# Fitting a Minibinder to a CheC-like Domain

How can a small helical protein cover a surface where greasy side chains, acidic groups and exposed backbone lie side by side? Hydrocarbon favors burial, while polar groups need partners to replace the water they lose. That was the problem posed by our target, a CheC-like domain-containing protein from Pseudoalteromonas. Every structure and binding outcome here was estimated by computation, and none was measured.

The target sequence: MSKTNLLTELEQDYLVELFNIGIGKAADSLSQIVNQEIILSVPTVEYITIDDLNKKMAEHQDICSVSQSVQGTFSANSMLLFPEESSLEIVKKMLGEGYSNETIAELHQEGFTEIGNIVLNACIGSLGQSFQEEFKVGLPSYQIGSISKVLQTQEQENILFIRINLMLSESKVHGYLVFLLESLSFLQFKNMLNKMINGLLS

The starting 75-residue minibinder: GVDVEKEMKEMKEEAKKVAKEKSPPLGKMLLKLVYFVLHRLENYLSGGFGGLSDEELVDYVKRKFSKIIDIFRKL

Each design was made from, and compared with, the best so far, called the incumbent.

## The acidic patch and the binder's tail

The first design combined N43S and K64R and was predicted to improve binding. Binder position 43 had no steady contact either way. Arg64 kept the lysine's salt bridges to target Glu110 and Glu114 and now lay against Thr113, while binder Arg40 lost its bridge to Glu114. Arginine's broader charged group may have suited the patch, but neither mutation was tested alone. Both were carried forward.

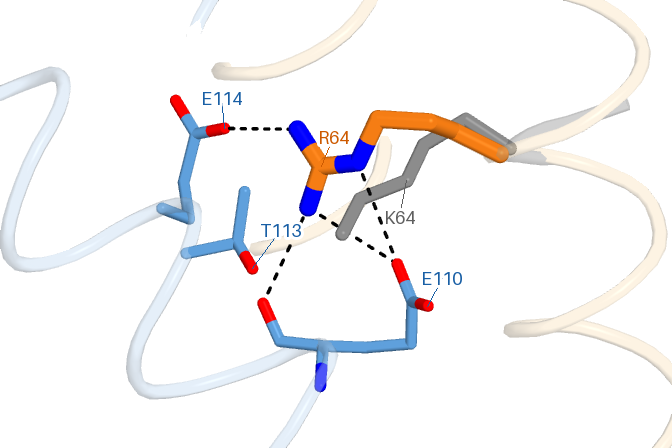
K64R beside target Glu110, Thr113 and Glu114, with the old side chain gray, the new one orange and target residues blue. Throughout, dashed lines are the polar contacts of just the one model drawn; the discussion ignores those that don't recur across predictions.

L75N was expected to reduce affinity sharply. The binder's terminal leucine had rested on target Leu95 and Tyr99, and with asparagine the binder could not be placed reliably. A polar amide was probably a poor substitute against those hydrophobic neighbors, and the leucine stayed.

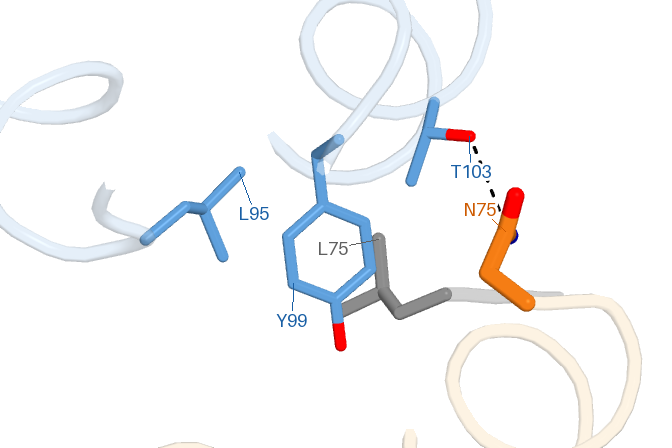
L75N with target Leu95, Tyr99 and Thr103.

Next came V37K, predicted to be strongly deleterious. Binder Val37 had touched target Glu114, so one might imagine lysine forming a salt bridge, but no dependable complex emerged. Perhaps there was too little room for a long, charged side chain.

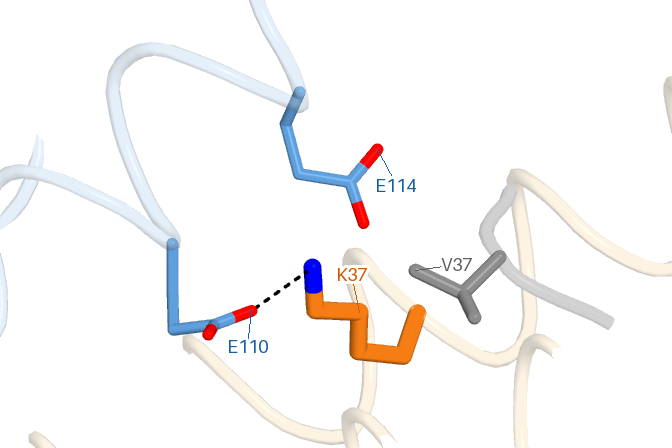
V37K near target Glu110 and Glu114.

## The central helical face

With R40W, binding was predicted to improve greatly. Binder Arg40 had hydrogen-bonded to target Asn117 and Asn121. Tryptophan gave up those bonds but lay against both residues, plus Ile118 and Pro140, suggesting that a broad ring suited this surface better than a flexible cation.

The whole binder also shifted, releasing target Asn35, and its Met29 moved from target Met94 to Leu95, Tyr99 and Leu107. This design became the incumbent.

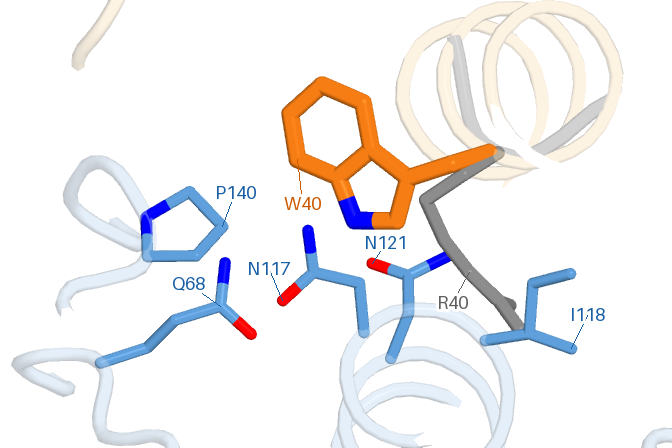
R40W with target Asn117, Ile118, Asn121 and Pro140, the old binder superimposed on the new pose.

Together, F36M and Y44F were expected to enhance affinity. Binder Met36 lost target Val34 but kept Leu30, Ile33, Glu114, Ile115 and Ile118. Binder Phe44 stayed against target Val137 without tyrosine's hydrogen bond to its backbone, and binder Leu33 gained contact with target Glu114. Flexible methionine may have fitted more comfortably, though the contacts did not settle which mutation mattered. Both were kept.

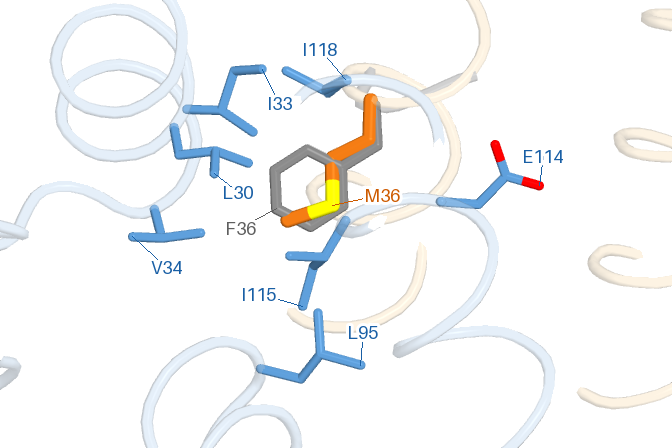
F36M among target Leu30, Ile33, Val34, Glu114, Ile115 and Ile118.

## The binder's connecting loop

Pairing F49S with R64K was predicted to impair binding severely. Binder Phe49 had spanned target Asn121, Ile124, Gly125 and Val137, whereas serine reached only Val137. Binder Lys64 preserved the salt bridges but lost target Thr113, and binder Trp40 slipped off target Ile118 and Asn121. Losing the ring plausibly loosened the central packing, although lysine may have shared the blame.

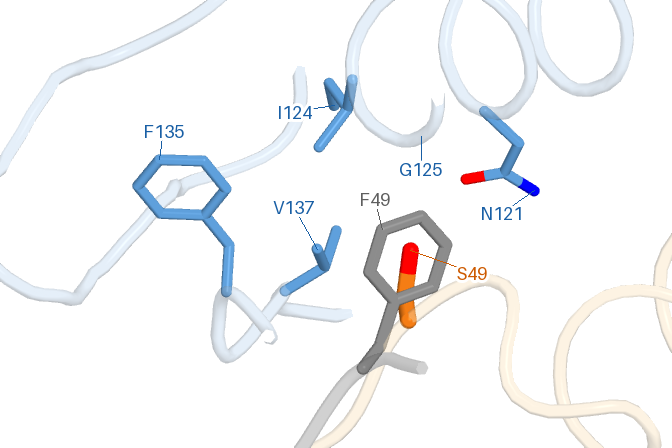
F49S facing target Asn121, Ile124, Gly125 and Val137.

The design carrying V37L and L52S was expected to reduce affinity. Binder Leu37 met target Glu114 just as valine had. Binder Leu52, however, had covered target Gly138 and Leu139, which serine only grazed. That lost nonpolar cover seemed the likelier cause, though it was not isolated. The incumbent stood.

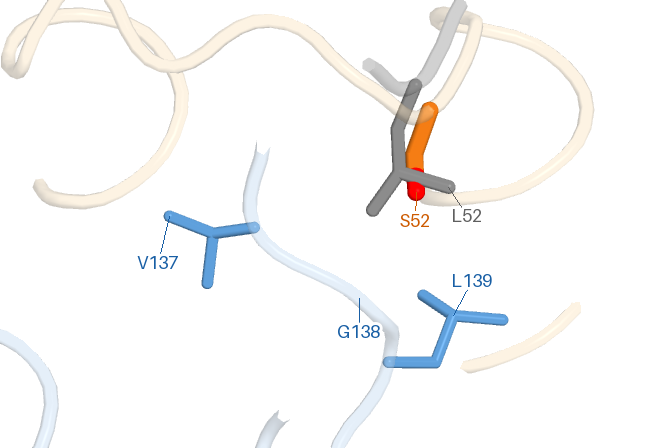
L52S alongside target Val137, Gly138 and Leu139.

For G50I with R63L, the predicted effect was neutral. Binder Ile50 retained glycine's backbone hydrogen bonds to target Phe135 and Val137 and added contact with Glu134 and Lys136. Binder position 63 lost only a glancing touch on target Leu139. Main-chain pairing may have mattered more at position 50 than extra side-chain surface. Neither mutation was adopted.

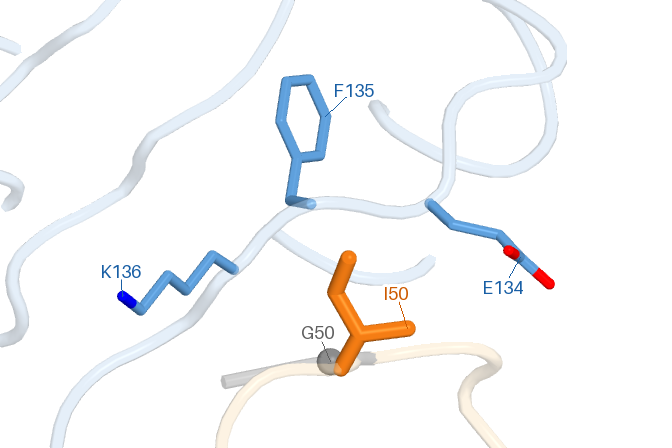
G50I next to target Glu134, Phe135 and Lys136.

## Along the binder's helices and loop

M29N and L33D brought a large predicted loss of affinity. Binder Met29 had lain against target Leu95, Gly96 and Tyr99; asparagine hydrogen-bonded to Tyr99 and the Leu95 backbone. Binder Leu33 had contacted target Leu95 and Glu114, while aspartate merely brushed Leu107. The new hydrogen bonds apparently could not repay the cost of removing hydrocarbon and bringing a negative charge near the acidic patch.

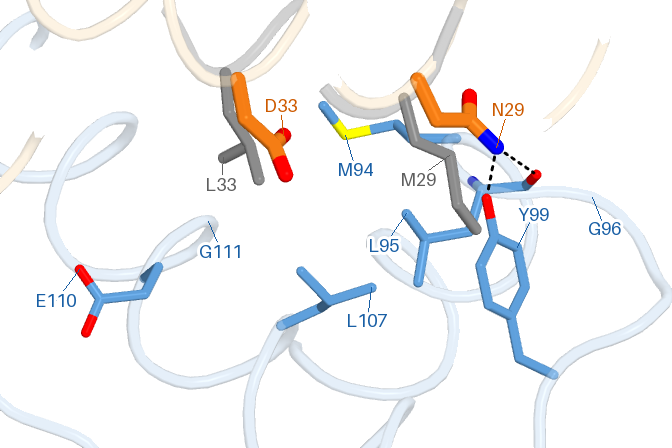
M29N and L33D with target Leu95, Gly96, Tyr99, Leu107 and Glu110.

F49Q plus R64Y was predicted to be highly deleterious. The model gave no trustworthy arrangement, so only the old contacts could guide interpretation. The mutations removed both the ring lying over target Ile124 and Val137 and the charge paired with target Glu110 and Glu114. Either loss could have been costly.

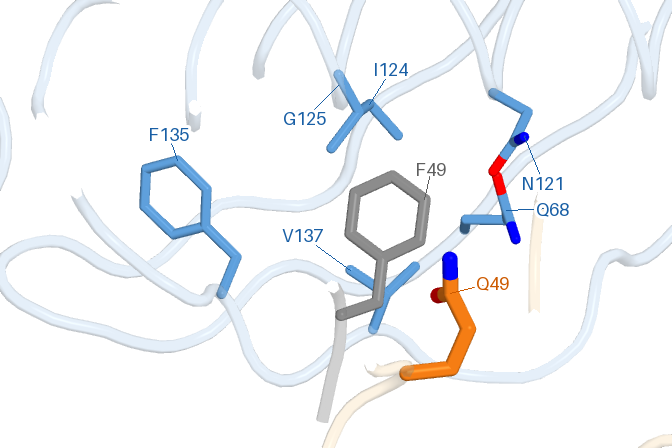
F49Q, overlaid on the earlier design's pose, with target Asn121, Ile124, Gly125 and Val137.

Combining L33Y and W40Q was expected to reduce affinity drastically, and the binder's placement became uncertain. Glutamine probably could not reproduce tryptophan's broad contact with target Asn117, Ile118, Asn121 and Pro140. Tyrosine might also have crowded the space that leucine had occupied by target Leu95 and Glu114.

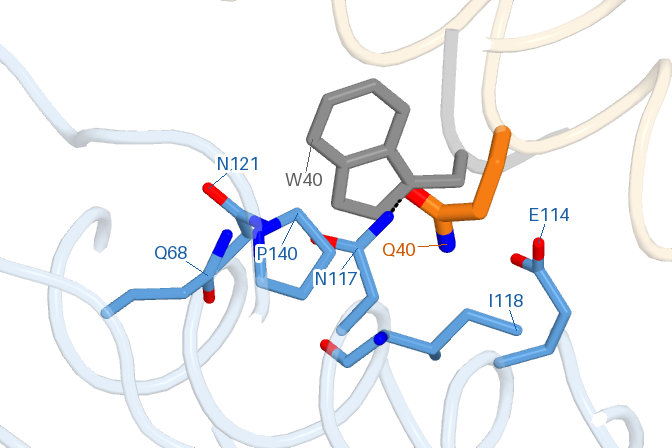
W40Q near target Asn117, Ile118, Asn121 and Pro140.

Two histidines, F44H and R64H, were predicted to impair binding greatly, and left no reliable complex to inspect. Histidine is more polar than the phenylalanine that had met target Val137. It is also shorter than arginine and mostly uncharged at neutral pH, so it was unlikely to sustain the bridges to target Glu110 and Glu114. The incumbent remained unchanged.

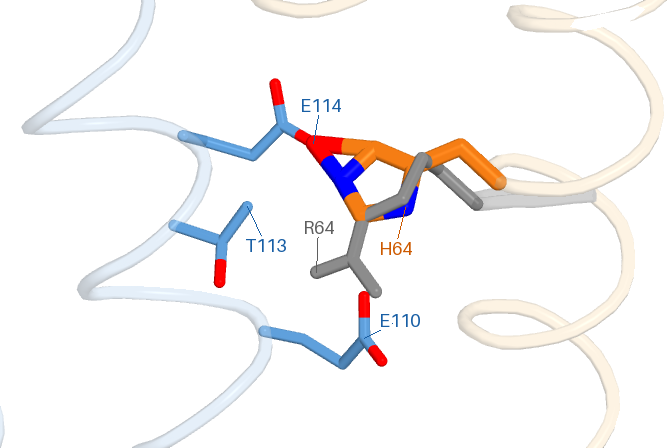
R64H opposite target Glu110, Thr113 and Glu114.

## The aromatic residues flanking the center

On its own, Y60Q was predicted to be deleterious. Binder Tyr60 had hydrogen-bonded to target Asn117 while leaning on Leu139 and Pro140; glutamine kept only Leu139. Binder Arg64 also lost its bridge to target Glu110 and its contact with Thr113, although binder Ile68 now reached Glu110. Tyrosine seemed to supply both packing and a well-placed hydroxyl, and it was retained.

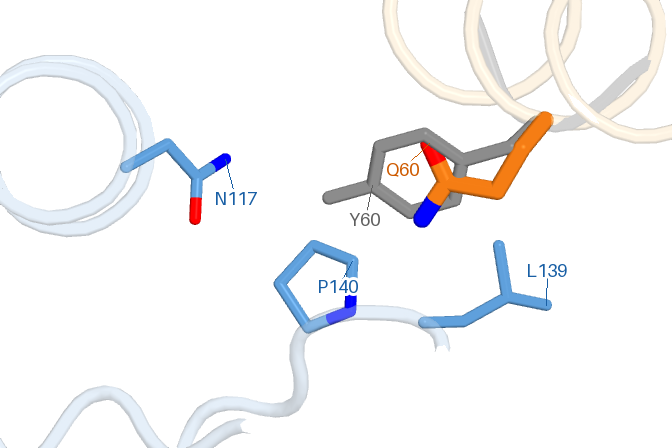
Y60Q with target Asn117, Leu139 and Pro140.

H39Y with F44Y was expected to leave affinity about the same. Like histidine, binder Tyr39 hydrogen-bonded to target Ser29 and touched target Ile33 and Ile118. Binder Tyr44 regained the bond to the target's Val137 backbone, while binder Leu33 lost target Glu114. The restored hydrogen bond may only have offset the cost of shedding water. The pair was not carried forward.

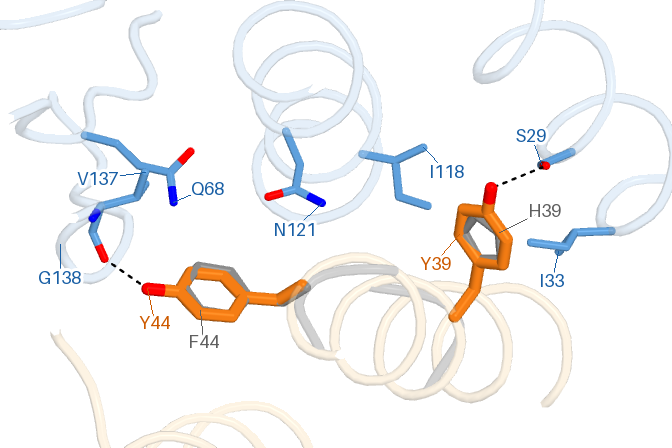
H39Y and F44Y with target Ser29, Ile33, Ile118 and Val137.

Y35R was predicted to be neutral. Tyrosine and arginine both rested against target Ile33, and binder Pro25 picked up a contact with target Tyr99. Arginine's hydrocarbon stem presumably stood in for the ring at this lightly engaged position, and the incumbent kept its place.

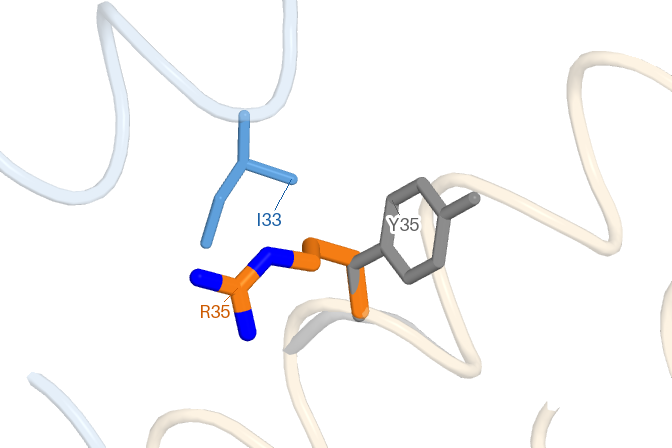
Y35R beside target Ile33.

## The interface as a whole

The best design carried F36M, R40W, N43S, Y44F and K64R. Its interface was modelled with confidence, and it was predicted to bind far better than the start.

Its sequence: GVDVEKEMKEMKEEAKKVAKEKSPPLGKMLLKLVYMVLHWLESFLSGGFGGLSDEELVDYVKRRFSKIIDIFRKL

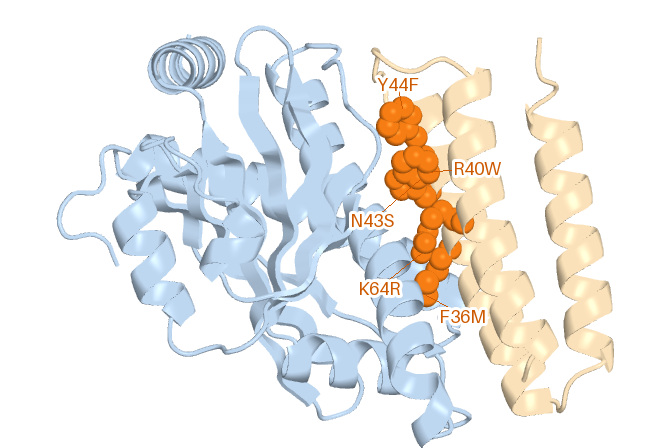
The final complex, with the target pale blue, the binder pale orange and side chains that differ from the start as orange spheres.

What did this target want? The predictions favored a largely hydrophobic center, most clearly binder Trp40 over target Asn117, Ile118, Asn121 and Pro140, with binder Tyr60 alongside. Paired mutations also pointed to Met36, Phe44, Phe49 and Leu52 in the binder, and to nonpolar Met29 and Leu33 facing target Leu95. Polar contacts in the favored design included binder Arg64 bridging target Glu110 and Glu114, and the backbone of binder position 50 pairing with the target loop.

Binder positions 35, 39, 50 and 63 tolerated the substitutions tried. The predictions argued against lysine at 37, glutamine at 60 and asparagine at 75, and against combinations that traded hydrophobic packing for polar side chains, even when new hydrogen bonds formed.